Biochemist: The target is glycine cleavage system H protein: MNIPDNLRYTKDHEWIKLLEDGLTALVGITDFAQSELGDIVFVETKPVGTKVAAHGTFGTVEAVKTVADLFAPAAGEIVEVNAGLDDAAIVNSDPYNEGWIVKMKLDNPADVEALLSPADYSALIGE

The starting antibody Fv is: VH: EVTLKESGPALVKPTQTLTLTCTFSGFSATSSSFSVGWIRQPPGKALEWLANIYRGDAKVYNPSLKNRLTISKDTSKNQVVLTMTNMDPVDTATYYCARLYLRYMVVWGQGTMVTVSS VL: DIQMTQSPSSLSASVGDRVTITCLASEDIGDRLAWYQQKPGKAPKLLIYAAGTLQSGVPSRFSGSGSGTDYTLTISSLQPEDFATYYCQQSYELPLTFGGGTKVEIK

Co-folded model of the target and the binder:
Amino acid sequence: MNIPDNLRYTKDHEWIKLLEDGLTALVGITDFAQSELGDIVFVETKPVGTKVAAHGTFGTVEAVKTVADLFAPAAGEIVEVNAGLDDAAIVNSDPYNEGWIVKMKLDNPADVEALLSPADYSALIGE
Amino acid sequence: EVTLKESGPALVKPTQTLTLTCTFSGFSATSSSFSVGWIRQPPGKALEWLANIYRGDAKVYNPSLKNRLTISKDTSKNQVVLTMTNMDPVDTATYYCARLYLRYMVVWGQGTMVTVSS
Amino acid sequence: DIQMTQSPSSLSASVGDRVTITCLASEDIGDRLAWYQQKPGKAPKLLIYAAGTLQSGVPSRFSGSGSGTDYTLTISSLQPEDFATYYCQQSYELPLTFGGGTKVEIK
């Protein structure tokens, strides 16, 4: 499983990447999550402008066999949805780069540091 | 206002291929939330899900009918098309298309009755 | 496949009665359940989704409850326009499956 060193993670298998402005972040699902879901056919998010609490639902992923909720790693507002998700398979093939799902403006960017480190996330899924 | 309307033949002979068209308005096939499905209901019986199609042209089919079904869309005409091969009298039903949200059928077409007989 | 079992298959009730319809899933469906109303000769109409969320424009006398495998549709005070067949549907897993229906008749 690929677990990039520059991200923070949740117990629900989301990743978050704080961007260079220190205020906005990209959010997606991990390589582990996409492998467990299998083929993804549709990703739906709440609209741009929606405010979401930490661990609040910001969207859903529909795989062939199941549907899973997407939980926000930190509180904030959705400011962009990845237009590339018209091809939902990019979440399977490139979950950390092309497969990002939303960009959020974080209420408190420091909250990202409290999330799981790569090592802590690796321990969570390694067993 | 979201509306959908099914069209196609009322009568089909056994072994023939059925083609149904769902024409919709009030939403776009290019919408980020586009999802349309087909459902049928034999006279006096329960509903049976057939297939869904999504904005990215992803498609899912009822496994029991997978080899007989093809779903497609024509974004320029706001249409979804269902093709079902090798029709049999047991396939006699009212066929509905519906707009989907998280696999719930939030808006239904009026339905079109298809009878399969010699 | 997830089987959806509705009960009762039919019932008779008077205007003003509280009506309860149950839906049993063969496995846990995580509240991914809808209720539809269908009048004779008409398409189904969504009433409730996500087990308990009322669809826009649906009267507040309709409510949904339950979790896991056991779900309930309640009509708190039956009205003349509520005579219909009601179907549950799970949206958790493909194939999407429906209950057998409950016909509500006025007495």
């Amino acid at each position: 499983m690929n677990i990039p060193d520059n991200l923070r993670y949740t117990k629900d298998h989301e990743w978050i990447k704080l961007l260079e402005d220190g205020l906005t972040a990209l959010v997606g699902i991990t390589d582990f999550a996409q492998s467990e879901l299998g083929d993804i056919v549709f990703v739906e998010t709440k609209p741009v402008g929606t405010k979401v609490a930490a661990h609040g639902t910001f969207g859903t992923v529909e795989a062939v066999k199941t549907v899973a909720d997407l939980f926000a790693p930190a509180a904030g507002e959705i400011v962009e949805v990845n237009a590339g998700l018209d091809d939902a398979a990019i979440v399977n093939s490139d979950p950390y780069n092309e497969g990002w799902i939303v960009k959020m403006k974080l209420d408190n960017p420091a909250d990202v540091e409290a999330l799981l480190s790569p090592a802590d996330y690796s321990a969570l899924i390694g067993e | 206002e979201v509306t959908l309307k099914e069209s196609g033949p009322a009568l089909v002979k056994p072994t023939q291929t059925l083609t149904l068209t769902c024409t919709f308005s009030g939403f776009s096939a290019t919408s980020s939330s586009f999802s349309v499905g087909w459902i049928r209901q034999p006279p006096g019986k329960a509903l049976e899900w057939l297939a869904n199609i999504y904005r990215g042209d992803a498609k899912v089919y009822n496994p029991s009918l997978k080899n007989r079904l093809t779903i497609s869309k024509d974004t320029s005409k706001n249409q979804v098309v269902l093709t079902m091969t090798n029709m049999d009298p047991v396939d006699t039903a009212t066929y509905y298309c519906a707009r989907l949200y998280l696999r719930y059928m939030v808006v239904w077409g009026q339905g079109t009755m298809v009878t399969v007989s010699s | 496949d997830i089987q959806m079992t509705q009960s009762p298959s039919s019932l008779s009730a008077s205007v003003g009665d509280r009506v309860t319809i149950t839906c049993l899933a063969s496995e846990d469906i995580g509240d991914r359940l809808a209720w539809y109303q269908q009048k004779p000769g008409k398409a189904p109409k969504l009433l409730i989704y996500a087990a308990g969320t009322l669809q826009s424009g649906v009267p507040s006398r309709f409510s949904g409850s339950g979790s896991g495998t056991d779900y309930t549709l309640t009509i708190s005070s039956l009205q003349p326009e509520d005579f219909a067949t009601y179907y549950c549907q799970q949206s958790y897993e493909l194939p999407l499956t429906f209950g057998g229906g409950t016909k509500v008749e006025i007495k």

Structural biologist: Every structure and outcome here comes from computational prediction, with no laboratory measurement.

Biochemist: Numbering each chain sequentially, how does light S91D change predicted affinity?

Structural biologist: Predicted affinity falls. This CDR-L3 serine only grazes target V67, and aspartate leaves no reliable pose. Added negative charge may suit this acidic target poorly.

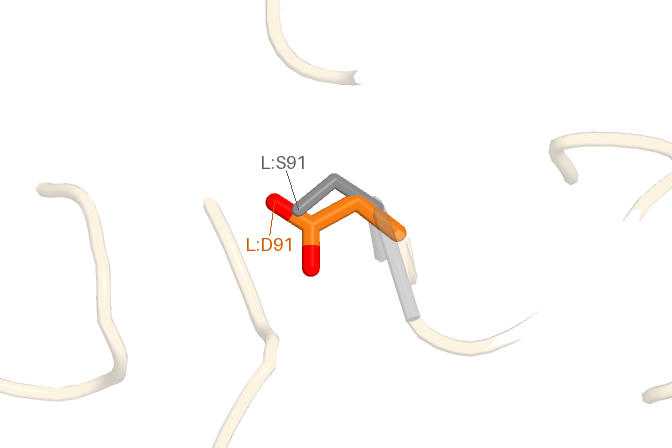
Light S91D, with the old side chain gray and the new orange; target residues, blue in other close-ups, are too distant to be drawn. These views use one predicted model apiece and draw its polar contacts as dashes; the text goes by what most predictions agree on, which may be fewer bonds.

Biochemist: Evaluate heavy F34K with heavy A58K: better binder, worse, or equivalent?

Structural biologist: A worse predicted binder. Heavy F34 in CDR-H1 brushes target F42, and heavy A58 in CDR-H2 rests against target V41. The variant cannot be placed confidently. Lysines may be unwelcome beside these hydrophobic residues, but neither mutation can be blamed individually.

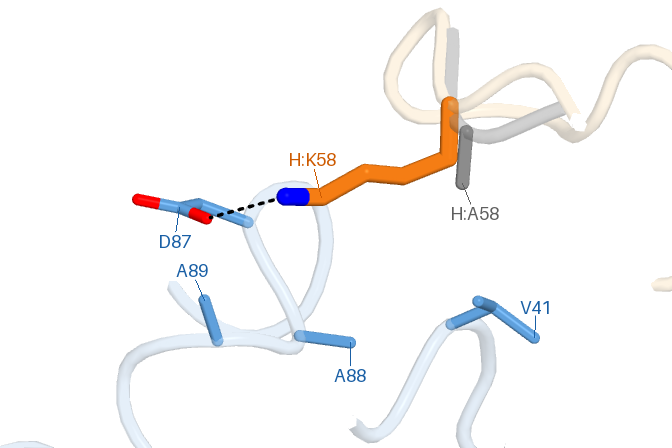
Heavy A58K with target V41, D87, A88 and A89.

Biochemist: Is heavy S32T an improvement or a regression?

Structural biologist: Neither; predicted binding is on par, so the start remains the incumbent. This CDR-H1 serine skims target F42, and threonine adds only a glancing contact with target V43.

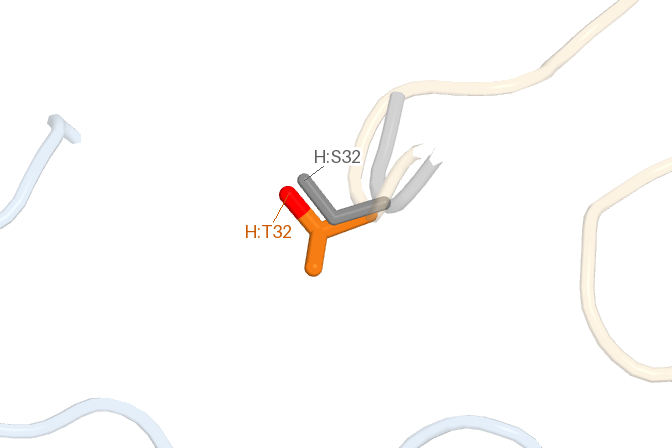
Heavy S32T, with no target residue near enough to be drawn.

Biochemist: Light R32K and the incumbent bind about equally. True or false?

Structural biologist: False; the variant is predicted to bind far better and becomes the incumbent. Both residues at this CDR-L1 position lie against target V67 and form a salt bridge with target D69. The differences appear elsewhere: heavy S32 meets target D86, heavy S33 meets target F42, and heavy R55 hydrogen-bonds to the target D86 backbone. Meanwhile, heavy Y54 leaves target F42 and light L94 leaves target V64. The shorter lysine perhaps lets the antibody settle differently while keeping its charge pair.

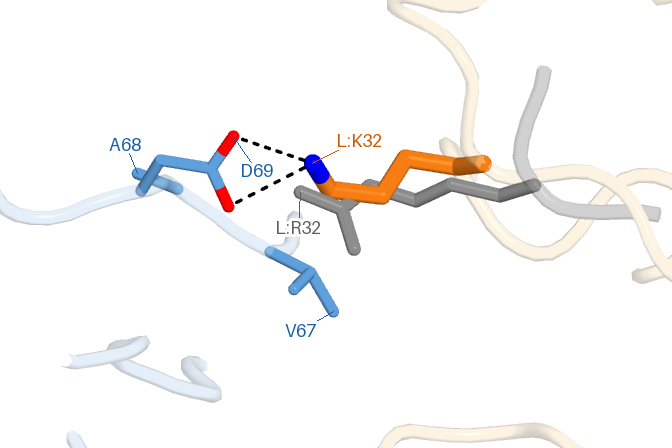
Light R32K with target V67, A68 and D69.

Biochemist: What happens to predicted affinity with heavy R55K plus heavy Y101N?

Structural biologist: It falls. In CDR-H2, lysine keeps arginine's hydrogen bond to the target D86 backbone but loses the packing and salt bridge. In CDR-H3, asparagine scarcely reaches target F42 and E44, which tyrosine covers. Either loss could be responsible.

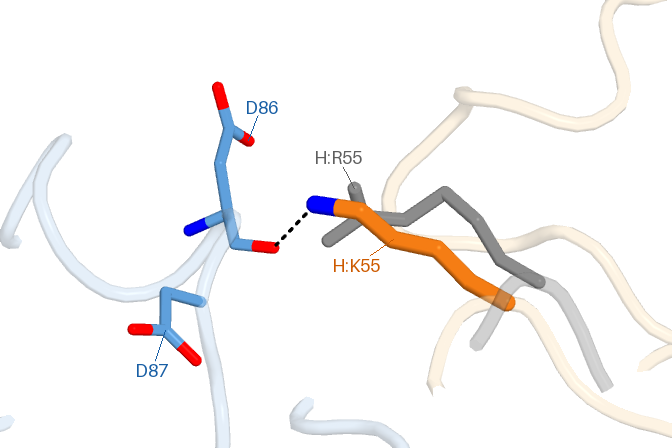
Heavy R55K with target D86 and D87.

Biochemist: Is heavy V60M with heavy Y101N better, worse, or equivalent?

Structural biologist: Worse, by prediction. Heavy V60 in CDR-H2 grazes target V64, whereas methionine packs against target V41 and V64. However, asparagine again gives up most of tyrosine's contact, and heavy R55 loses its salt bridge to target D86. Heavy Y101N is a suspect in both variants, though neither isolates it.

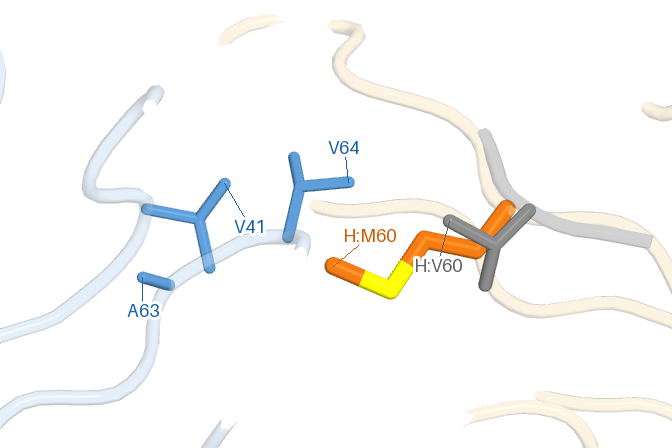
Heavy V60M with target V41, A63 and V64.

Biochemist: Is heavy Y101F with heavy R103I an improvement or a regression?

Structural biologist: A large predicted regression, with no dependable pose. Heavy R103 in CDR-H3 forms a salt bridge with target E62, hydrogen-bonds to the backbone of target A63 and V64, and lies against target T66 and V67. Isoleucine cannot supply those polar bonds. That seems the likelier cause, although heavy Y101 also loses its hydroxyl.

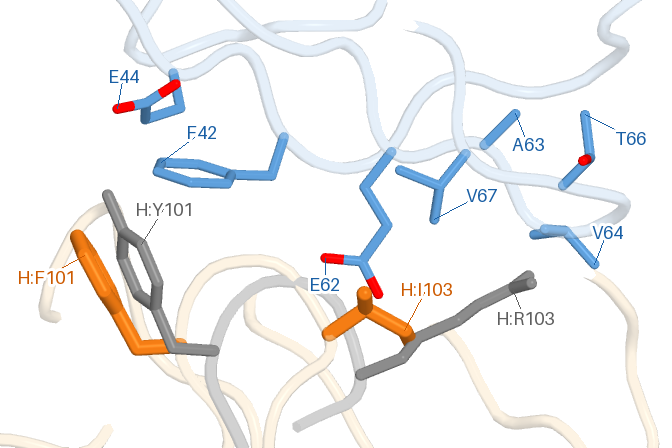
Heavy R103I and Y101F laid onto the incumbent's pose, with target F42, E44, E62, A63, V64, T66 and V67.

Biochemist: Heavy L102N binds about as well as the incumbent. True or false?

Structural biologist: False; modelled binding is far worse. This CDR-H3 leucine spans target F42, E44 and T60, while asparagine retains only T60, adding a hydrogen bond to it. The contacts gained with light R32K vanish, and starting contacts return: heavy Y54 with target F42, heavy A58 with target V41, and light L94 with target V64. A hydrogen bond apparently cannot replace leucine's nonpolar bulk.

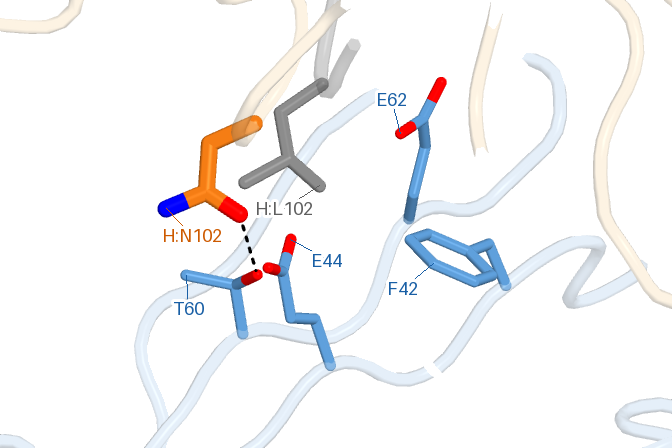
Heavy L102N with target F42, E44, T60 and E62.

Biochemist: Describe the change in predicted affinity from heavy L102I.

Structural biologist: It falls. Isoleucine keeps target E44 and T60 but misses F42, and the surrounding contacts revert as they do with asparagine. The milder penalty suggests that hydrophobicity helps, but that the position of the side chain's branch matters too.

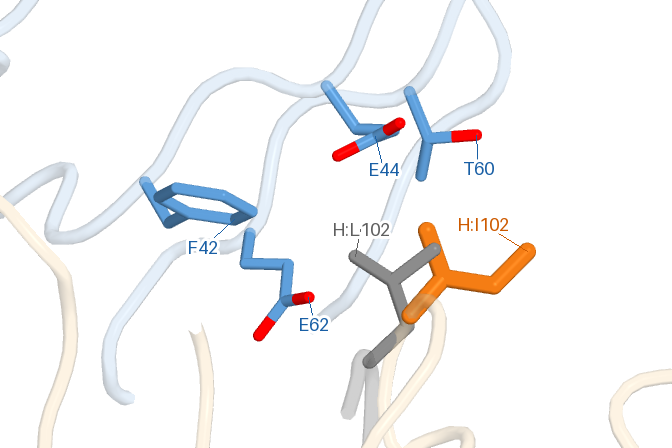
Heavy L102I with target F42, E44, T60 and E62.

Biochemist: Evaluate light K32M: better, worse, or equivalent?

Structural biologist: A far worse predicted binder. Methionine still rests on target V67, but the salt bridge to target D69 disappears, along with the heavy-chain contacts gained with lysine. Since the two side chains are similar in size, the positive charge is probably what matters.

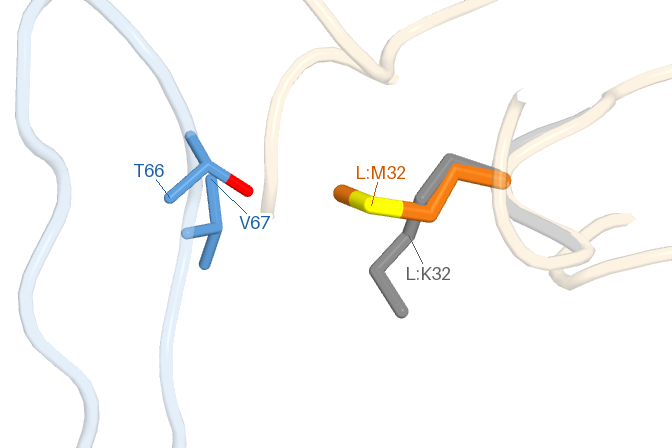
Light K32M, with the incumbent laid onto the new pose, beside target T66 and V67.

Biochemist: Does heavy S32N improve on the incumbent or regress?

Structural biologist: Neither; it is predicted to perform on par and is not carried forward. Serine packs against target D86, while asparagine hydrogen-bonds to it and leans on target F42. This position seems to tolerate various small polar residues.

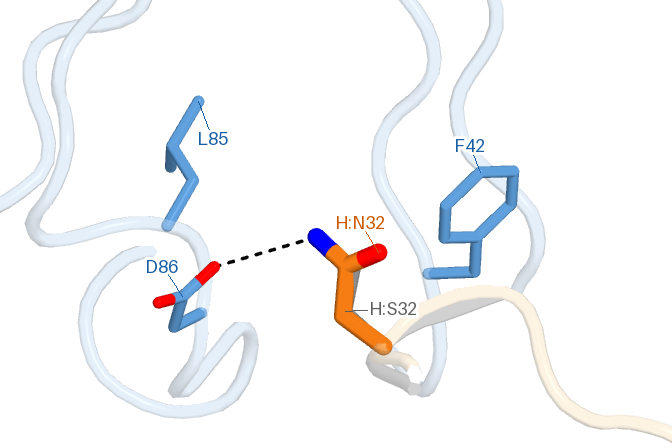
Heavy S32N with target F42, L85 and D86.

Biochemist: Heavy S33I leaves binding about the same. True or false?

Structural biologist: False; computed binding is far worse. Both side chains contact target F42 from CDR-H1. Heavy Y101 gains a hydrogen bond to target E44, but heavy L102 loses its packing there, and heavy R55 loses its salt bridge to target D86. The extra bulk may displace neighbouring loops.

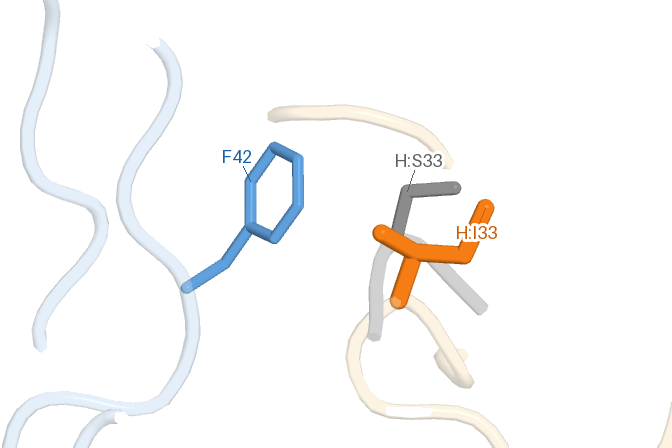
Heavy S33I with target F42.

Biochemist: How does predicted affinity respond to heavy R103D?

Structural biologist: It falls sharply, and no trustworthy pose emerges. Aspartate would bring negative charge toward target E62, and its side chain cannot donate arginine's hydrogen bonds to the backbone of target A63 and V64. This site appears to want a cation.

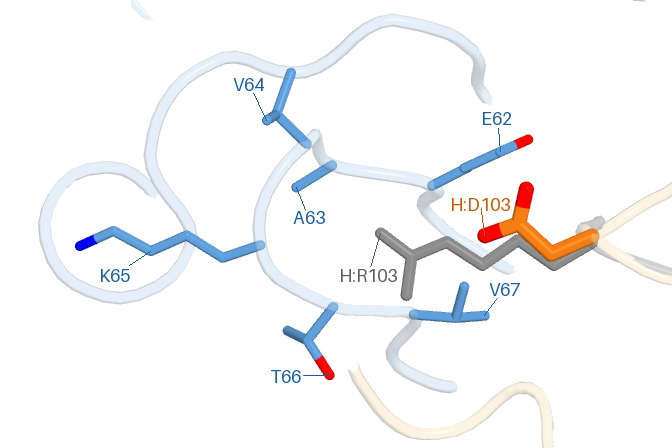
Heavy R103D laid onto the incumbent's pose, with target residues E62 through V67.

Biochemist: Is heavy S32Y with heavy Y54R better, worse, or equivalent?

Structural biologist: Far worse in the prediction, which cannot place the variant reliably. In the incumbent, heavy S32 touches target D86, while heavy Y54 in CDR-H2 packs against target V41 and E62 and hydrogen-bonds to the latter. Crowding at the first position or losing the ring at the second could explain it.

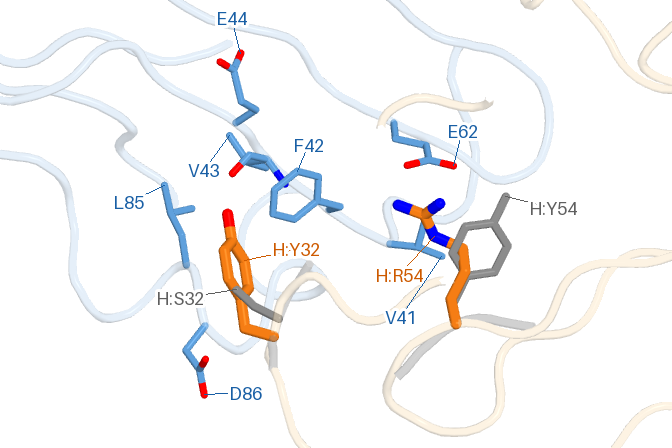
Heavy S32Y and Y54R laid onto the incumbent's pose, with target residues including V41, F42, E62 and D86.

Biochemist: Is heavy Y54R alone an improvement or a regression?

Structural biologist: A large predicted regression, again without a convincing pose. This mutation is damaging by itself, which leaves the effect of heavy S32Y unknown. Although arginine could in principle pair with target E62, tyrosine's flat ring and hydroxyl seem better suited to a surface that also includes hydrophobic target V41.

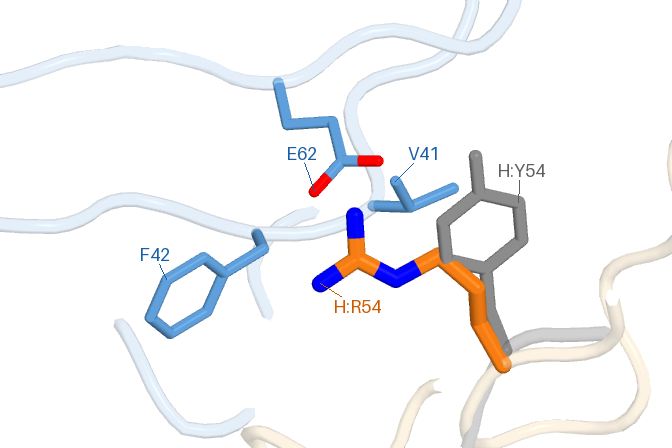
Heavy Y54R laid onto the incumbent's pose, with target V41, F42 and E62.

Biochemist: Heavy R103K and the incumbent bind about equally. True or false?

Structural biologist: False; the variant is predicted to bind far better and becomes the incumbent. Lysine preserves arginine's salt bridge, backbone hydrogen bonds and packing, and also packs against target E62. Heavy Y101 gains a hydrogen bond to target E44, though heavy L102 loses its packing on that residue. Light L94 now rests against target K65, with a hydrogen bond between their backbones. The more compact charged group may fit this target loop better, letting neighbouring contacts form.

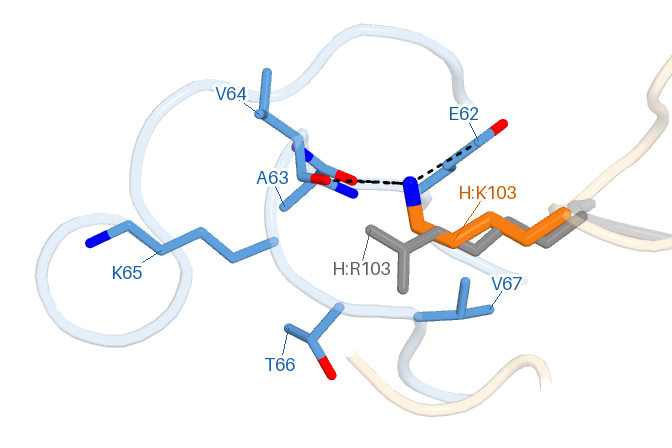
Heavy R103K with target residues E62 through V67.

Biochemist: What do heavy V60P and light L94V together do to predicted affinity?

Structural biologist: Predicted affinity rises, and both are kept. Proline maintains the contact with target V64, and the CDR-L3 valine retains leucine's packing and backbone hydrogen bond with target K65. Light E93 newly meets target T66. Such similar contacts do not clearly explain the gain, and neither mutation can take sole credit.

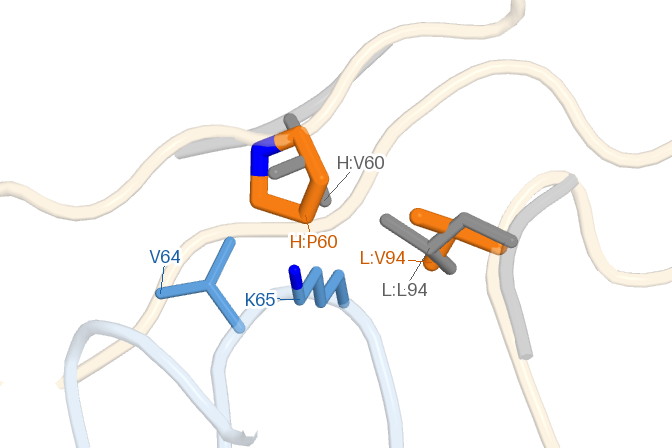
Light L94V and heavy V60P with target V64 and K65.

Biochemist: Which design ranks best overall?

Structural biologist: The one carrying light R32K, heavy R103K, heavy V60P and light L94V. Its interface is confidently modelled, and it is predicted to bind far better than the start: VH: EVTLKESGPALVKPTQTLTLTCTFSGFSATSSSFSVGWIRQPPGKALEWLANIYRGDAKPYNPSLKNRLTISKDTSKNQVVLTMTNMDPVDTATYYCARLYLKYMVVWGQGTMVTVSS VL: DIQMTQSPSSLSASVGDRVTITCLASEDIGDKLAWYQQKPGKAPKLLIYAAGTLQSGVPSRFSGSGSGTDYTLTISSLQPEDFATYYCQQSYEVPLTFGGGTKVEIK

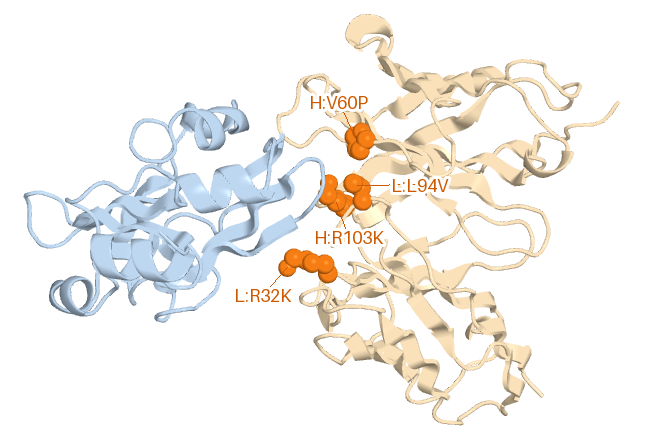
The whole final complex, with the target pale blue, the binder pale orange and side chains that differ from the start as orange spheres.

Biochemist: What does this target want from a binder?

Structural biologist: The predictions favor positive charges facing its acidic residues: light K32 at target D69, heavy K103 at target E62, and heavy R55 at target D86. Lysine ranks far above arginine at the first two, while the case for arginine at the third is less direct.

Around target V41, F42, E44 and T60, they favor tyrosine at heavy 54, leucine at heavy 102, a small serine at heavy 33, and probably tyrosine at heavy 101. Heavy 32 accepts small polar residues. Light Y92 and V94 hold the target's K65 to V67 stretch through backbone hydrogen bonds, and light V94 is favored jointly with heavy P60.

They argue against removing the charge at light 32, placing aspartate at heavy 103 or light 91, enlarging heavy 33, or making heavy 102 polar or differently branched. Extra positive charge is no general remedy either: heavy Y54R and the paired lysines at heavy 34 and 58 both lower predicted binding.